Side-chain replacements in a minibinder for a MerR family regulator

The starting design is a 72-residue minibinder that lays two helices against a largely helical surface of a MerR family transcriptional regulator from Actinomycetes. Every structure and effect described here is computed, and none rests on a binding measurement.

Target sequence: MNDRLYSVEQVAERLGLHVRTIRNYVRDGRLNAVRIGKQYRIAQSDLEAFTGRPMPDPPDAASGPRRGEVSSIVEVEGVDRETADRVSTLLTSVSASPRPDGPPLSVRTVFDAERSRMKVVILGGLADTARMLDCLEGVLAP

Starting binder sequence: SNEEEKFIQKIRKIVELLLDAIKNNGDEKAVKKVRSTLIWLIEKKADGKFSKEVVDEAKEEVEELFDEFEKQ

This is the structural model for those sequences.
């Protein structure tokens, strides 16, 4: 099972709790979360650790309108600061584009200069995510 | 040469992916940053591999694609 990221709203819906309650759990450190731009995301493994139970996708999601949101983490080694800065600028510029018919595209990059390692976190619709990964592969290829 | 043509085609593919990703973007500042990064990318990928003429051809390809994009 992939370690999927969920929004605070999705977690609240899945647990039958108010969004404010989930935000309190995150604030208090009771529920592990990462902040990506202005959004919090909760890994499925952290959600399962918090509840102590497996948390498969709910069945009623299959009966309503399809919602395709993808959470992706790319870790890249051998990246110098200039490349990391350029990739960050590129992805941030792309993510600012309006997406009226789908989920917003959010991107965060973290650069570890000592290890020459970059982490890229991409939250968006399926097509947008596939395009961003294809673009990253092209930009980072030798 | 065949290697030079492959380089130009790689650049074109990346440009087309990025232009599609920003096709609804009216922010000229974001479009300029994407273009600037692509020019940088051409130089980085060509360094030590291709002549200035090949680099200039790739840059011209980028500019043509952006000109077409901005006319839409």
């Amino acid at each position: 099972m992939n370690d999927r990221l969920y929004s605070v709203e999705q977690v609240a819906e899945r647990l039958g709790l108010h969004v404010r309650t989930i935000r309190n759990y995150v604030r208090d450190g009771r529920l592990n979360a990462v902040r990506i731009g202005k959004q919090y995301r909760i890994a499925q493994s952290d959600l399962e650790a918090f509840t102590g139970r497996p948390m498969p996708d709910p069945p009623d999601a299959a009966s309503g309108p399809r919602r395709g949101e993808v959470s992706s983490i790319v870790e890249v080694e051998g990246v110098d600061r200039e490349t990391a800065d350029r990739v960050s600028t590129l992805l941030t510029s792309v993510s600012a584009s309006p997406r009226p018919d789908g989920p917003p595209l959010s991107v965060r990059t973290v650069f570890d200069a000592e290890r020459s390692r970059m982490k890229v976190v991409i939250l968006g619709g399926l097509a947008d995510t596939a395009r961003m990964l294809d673009c990253l592969e092209g930009v980072l290829a030798p | 040469s065949n290697e030079e043509e492959k380089f130009i085609q790689k650049i074109r593919k990346i440009v087309e992916l990025l232009l599609d990703a920003i096709k609804n973007n009216g922010d000229e500042k974001a479009v300029k940053k994407v273009r600037s990064t692509l020019i940088w990318l051409i130089e980085k990928k060509a360094d030590g591999k291709f002549s200035k003429e090949v680099v200039d051809e790739a840059k011209e390809e980028v500019e043509e694609l952006f000109d077409e994009f901005e006319k839409q």

On binder helix 1, I14, L18 and I22 rest against target G138, L90, C135 and V94, while K13 and D20 form salt bridges with target D134 and R131. On helix 2, V34 and T37 cover target L90, L41 meets target V139, and K44 pairs with target D80. Each variant is made from, and compared with, the best design so far, called the template. Residues numbered 80 and above always belong to the target.

The I22Q variant is predicted to be less able to bind. Both side chains lie against target V94 from helix 1, but glutamine brings a polar amide to a hydrocarbon surface, probably a poorer match. The template keeps I22.

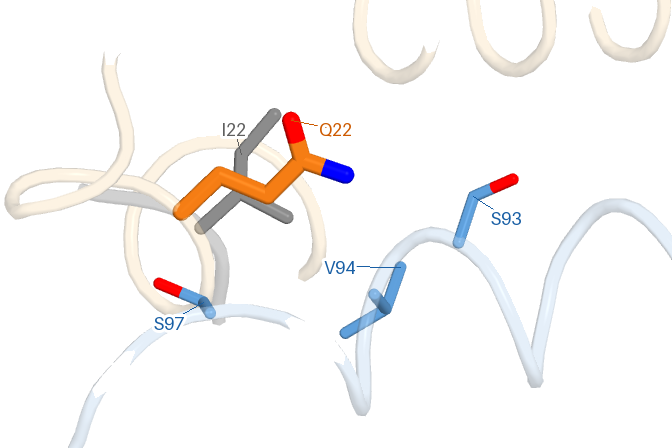
I22Q near target S93, V94 and S97, with the old side chain in gray, the new one in orange and target residues in blue. Each close-up shows one of several predicted models, with close polar atoms joined by dashes; the description keeps to bonds found in a majority of the models.

Together, I14V, A21L, T37I and K45Q likely make a far looser binder. In the template these positions touch target G138, R131, L90 and the backbone around V139, respectively. The variant has no reliable bound position, so the loss cannot be traced to one replacement, and none is kept.

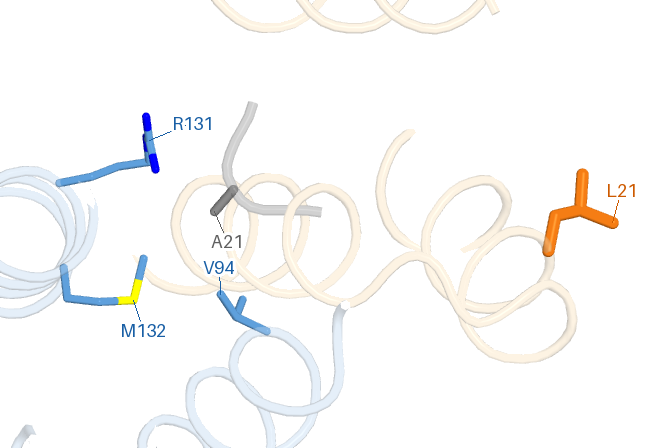
A21L beside target V94, R131 and M132, with the variant overlaid on the earlier design's pose.

With S36E and K44R, the complex is expected to hold about as before. Position 36 on helix 2 only grazes target R86 in either form. Arginine at 44 keeps the salt bridge to target D80, adds one to E82 and hydrogen-bonds to T83. A positive charge suits this acidic patch, yet the added contacts bring the pair no clear gain, and the template stands.

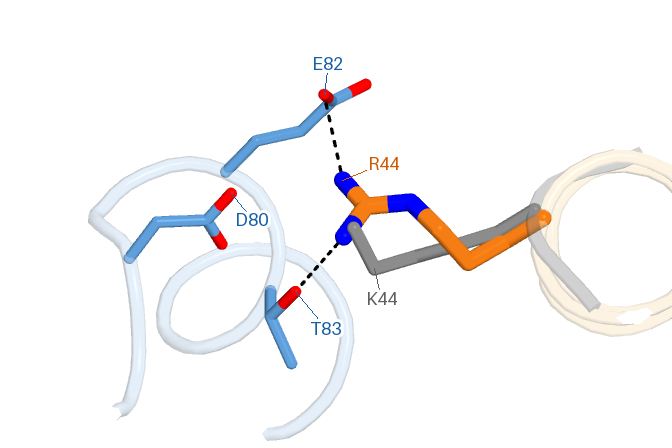
K44R with target D80, E82 and T83.

The K33D and K44I variant is predicted to be much less able to bind, and no dependable complex emerges. On helix 2, K33 had lain against target T89 and K44 had paired with D80. Isoleucine cannot form that salt bridge, and aspartate is shorter than lysine and opposite in charge. Either could matter, and both are discarded.

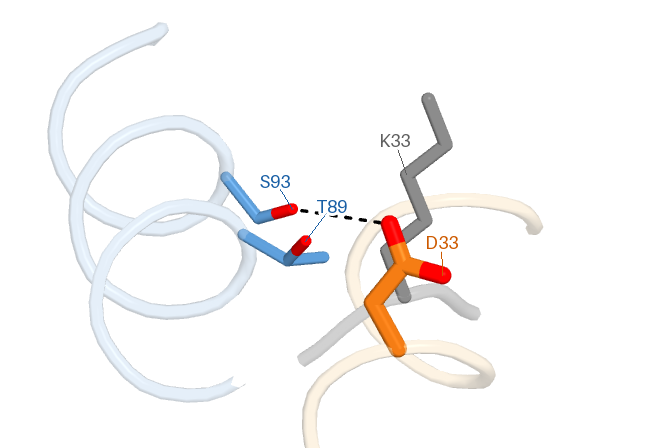
K33D with target T89 and S93.

I14E with L17Y likely loosens binding greatly. These helix 1 residues had covered target G138, R131 and D134. Glutamate may put a charge where a nonpolar group fits, and tyrosine may be too bulky, but with no settled pose these remain conjectures. The template is unchanged.

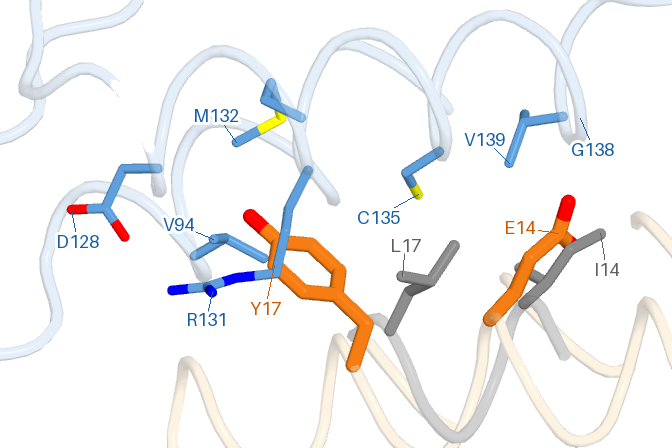
L17Y and I14E among target V94, D128, R131, M132, C135, G138 and V139.

Owing to L17S, L18H, K33Q and K44H, the modelled complex weakens sharply and loses any definite arrangement. The set removes the leucines that covered target R131, D134, L90 and C135, along with the lysines at T89 and D80. Losing nonpolar surface and charge together plausibly explains the result, and the set is dropped.

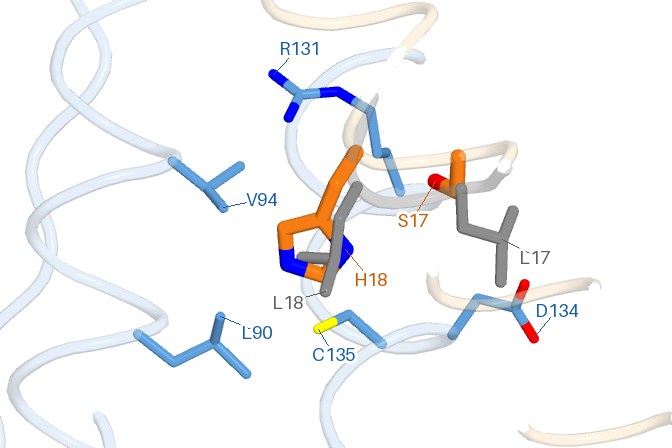
L18H and L17S with target L90, V94, R131, D134 and C135.

The variant carrying K13E, N25F, K44E and K49M is expected to be far less able to bind. Loop residues N25 and K49 had touched target S97 and, faintly, P142. K13 and K44 had paired with target D134 and D80, so glutamates there could turn attraction into repulsion. No trustworthy pose is available to confirm this, and the template stays.

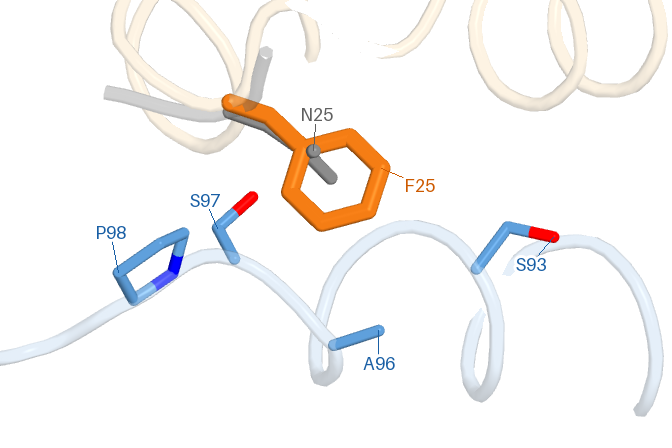
N25F near target S93, A96, S97 and P98.

L18F with S36Y likely makes the binder neither tighter nor looser. Phenylalanine keeps the leucine's contacts with target L90 and C135 and extends to V94 and M132, while tyrosine at 36 finds no steady partner. The binder also sits differently, so the ring may be accommodated by a shift rather than by spare room. Neither replacement is adopted.

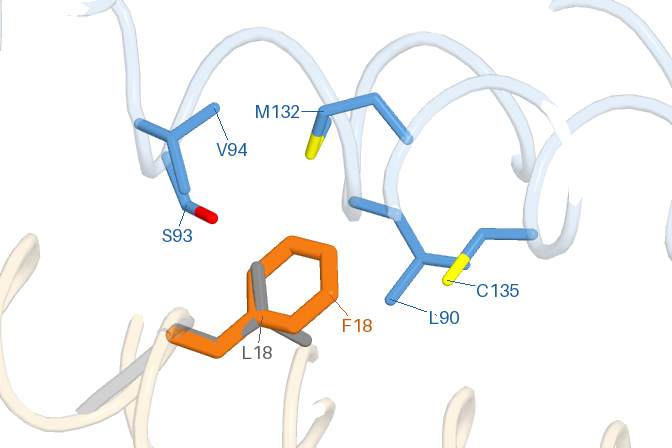
L18F among target L90, S93, V94, M132 and C135, with the old binder overlaid on the new pose.

With A21N and A30S, the predicted complex weakens. Position 21 on helix 1 moves from target R131 to V94 and M132, and its backbone hydrogen-bonds to R99. Position 30 on helix 2 stays against target S93. Binder D20 loses its salt bridge to R131, and binder K23 comes near that like charge. These changes, and an amide among nonpolar neighbors, may account for the decline. The template is retained.

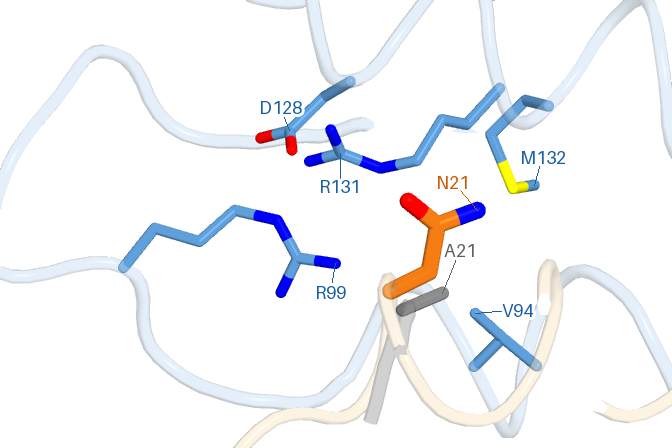
A21N with target V94, R99, D128, R131 and M132.

The I14V and T37I variant is predicted to be much less able to bind, and it cannot be placed reliably on the target. Valine shortens the side chain facing target G138, while isoleucine enlarges the one facing L90 and removes its hydroxyl. This pair also belonged to the earlier set containing A21L and K45Q, so that loss need not have come from those two. The pair is set aside.

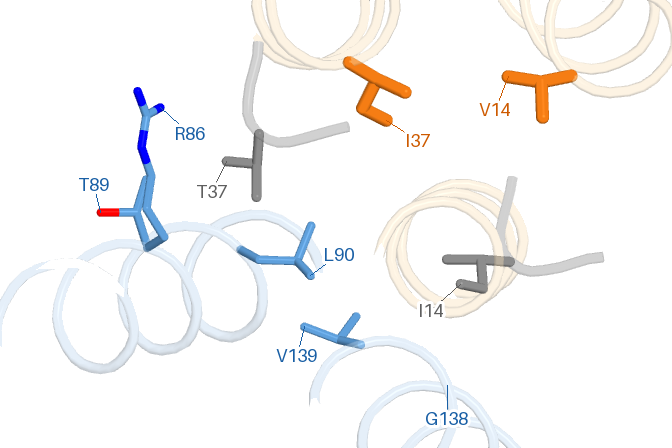
T37I and I14V near target R86, T89, L90, G138 and V139, with the variant overlaid on the earlier design's pose.

N25S with K33R likely makes a tighter binder. In the loop, simple contact with target S97 gives way to a backbone hydrogen bond. Arginine at 33 still lies along target T89, and its longer side chain donates a hydrogen bond to S93. Binder N24 also meets target P98, and S36 bonds to R86. The new polar contacts may together explain the gain, and this variant becomes the template.

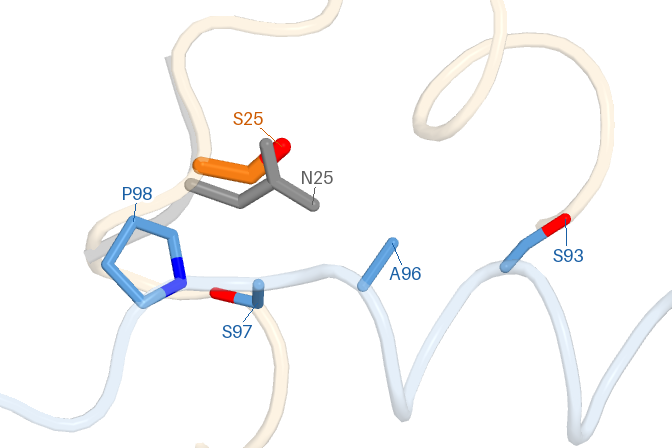
N25S with target S93, A96, S97 and P98.

With L18V and I22L, the complex is expected to stay about as stable. The smaller valine only brushes target L90, V94 and C135, and leucine at 22 keeps V94 but loses S97. Other contacts rearrange, with binder A21 gaining V94 and T37 trading L90 for R86. Both positions remain nonpolar, which may be why the changes are tolerated. The template keeps L18 and I22.

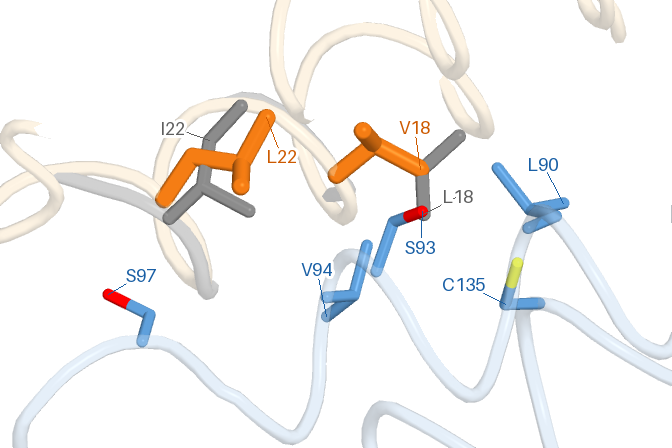
L18V and I22L with target L90, S93, V94, S97 and C135.

The A21L variant is predicted to be far better able to bind. In the template, alanine offers only a backbone hydrogen bond to target R99. Leucine preserves it and nestles among target V94, D128, R131 and M132, apparently filling a hollow that a methyl group leaves open. Binder D20 also settles against R131, and K44 bonds to T83. Made alone, this replacement shows a benefit that was hidden in the earlier combination, and it enters the template.

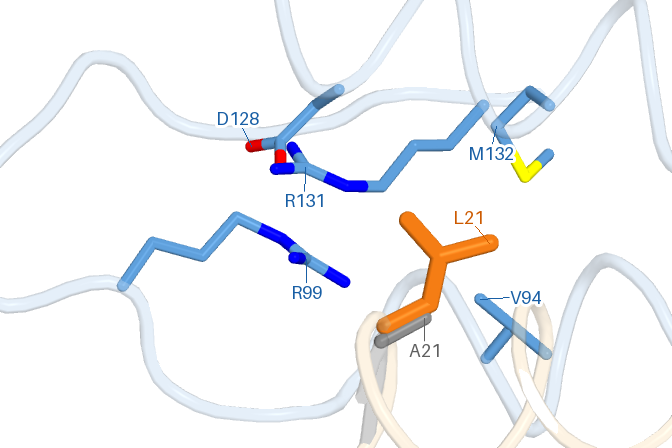
A21L among target V94, R99, D128, R131 and M132.

L21Q with K45R likely makes a much looser binder. Glutamine still touches target V94 and M132 and hydrogen-bonds to R131, but it gives up the leucine's packing against D128 and R131. Arginine at 45, on helix 2, keeps bonds to the backbone of target G138 and A141 but loses V139. Either may contribute, though the earlier asparagine variant also suggests that an amide suits position 21 poorly. The template keeps L21 and K45.

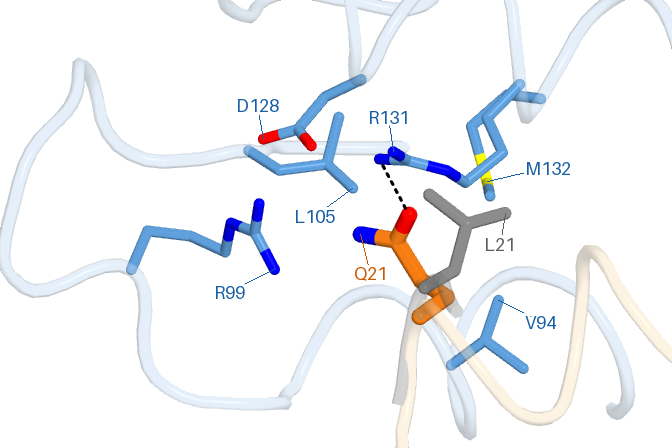
L21Q with target V94, R99, L105, D128, R131 and M132.

Owing to K10R, N24D, G26D and W40Q, the computed complex strengthens. Position 10 on helix 1 goes from no steady contact to grazing target G138. In the loop, position 24 moves from target P98 to P100, and 26 remains without a partner. On helix 2, glutamine gives up the tryptophan's contacts with target E82 and T83 but stays against R86 and hydrogen-bonds to it. Binder I14, I22 and V34 gain contact with V139, S97 and S93, respectively, while R33 and K44 lose their hydrogen bonds to S93 and T83. The helices may be better seated, but no one replacement can be credited. All four join the template.

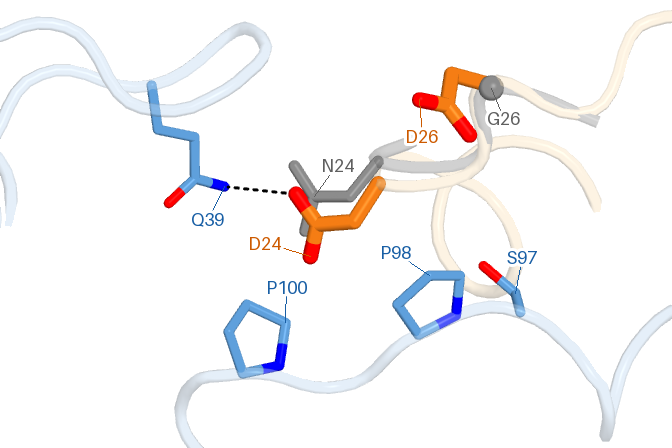
N24D and G26D near target Q39, S97, P98 and P100, with the old binder overlaid on the new pose.

The I14V and L41F variant is expected to be less able to bind. Valine still touches target G138 and V139, and phenylalanine adds L90 to the leucine's contacts with R86, V87 and V139. Farther along, however, binder V34 loses S93 and V94, and I22 loses S97, so the ring may prop helix 2 away. That a complex forms with V14 hints that T37I drove the earlier collapse, although the template differed then. Neither replacement is kept.

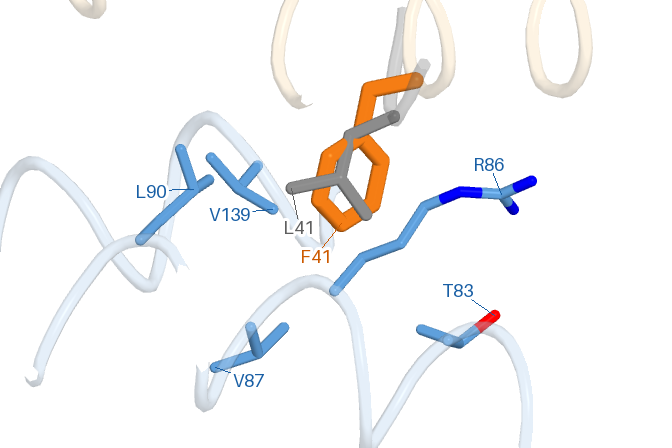
L41F with target T83, R86, V87, L90 and V139.

L41M likely loosens binding. Methionine keeps target R86 and V139 but trades V87 for L90. As with phenylalanine, binder V34 and I22 lose contacts around S93, V94 and S97, and new contacts from R10 to target A141 and P142 do not seem to compensate. Leucine's branched shape appears to fit better, and it stays.

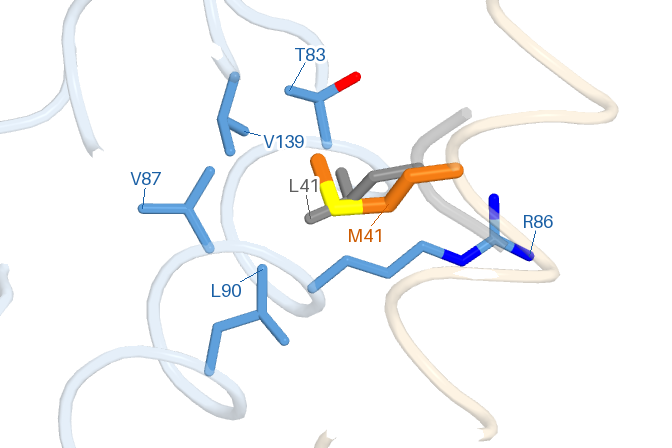
L41M with target T83, R86, V87, L90 and V139.

With K49R, the predicted complex holds much as before. Both side chains are positive and only skim target P142 from a binder loop, so there is probably little to gain or lose. The template keeps K49.

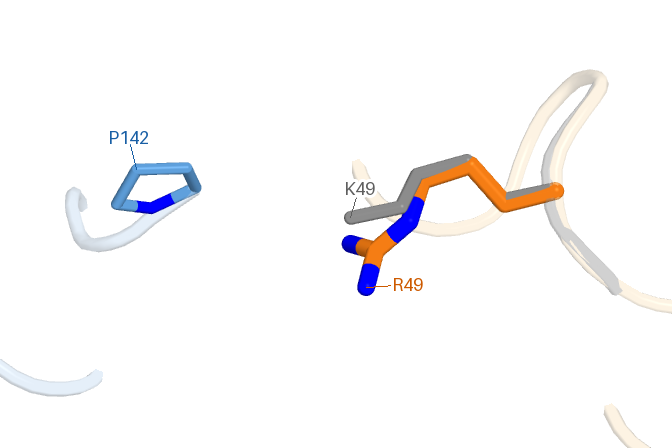
K49R beside target P142, with the old binder overlaid on the new pose.

The best design overall carries K10R, A21L, N24D, N25S, G26D, K33R and W40Q. It is predicted to bind far better than the starting design, with a confidently modelled interface.

Final binder sequence: SNEEEKFIQRIRKIVELLLDLIKDSDDEKAVKRVRSTLIQLIEKKADGKFSKEVVDEAKEEVEELFDEFEKQ

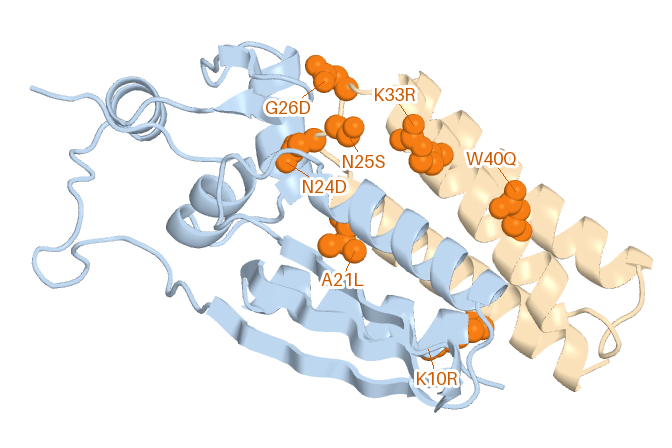
The whole final complex, with the target in pale blue, the binder in pale orange and side chains that differ from the start as orange spheres.

For this target, the predictions favor a nonpolar center with polar contacts around it. The clearest preferences are leucine at binder position 21, among target V94, D128, R131 and M132, and leucine at 41, against R86, V87 and V139. Positions 18 and 22 tolerate some variation in size when they stay nonpolar. I14, L17, V34 and T37 complete the packing, although none is tested alone.

At the rim, the favored design pairs D20 with target R131, places a positive side chain at 44 beside D80 and E82, and bonds K45 to the backbone of A141. R33 along target T89 and Q40 at R86 also belong to it, each gained as part of a group. The predictions disfavor glutamine at 22 and methionine at 41. With less certainty, because the replacements come in combination, they also argue against amides at 21, isoleucine at 37, phenylalanine at 41, and removing or reversing the positive charges at 13, 33 and 44.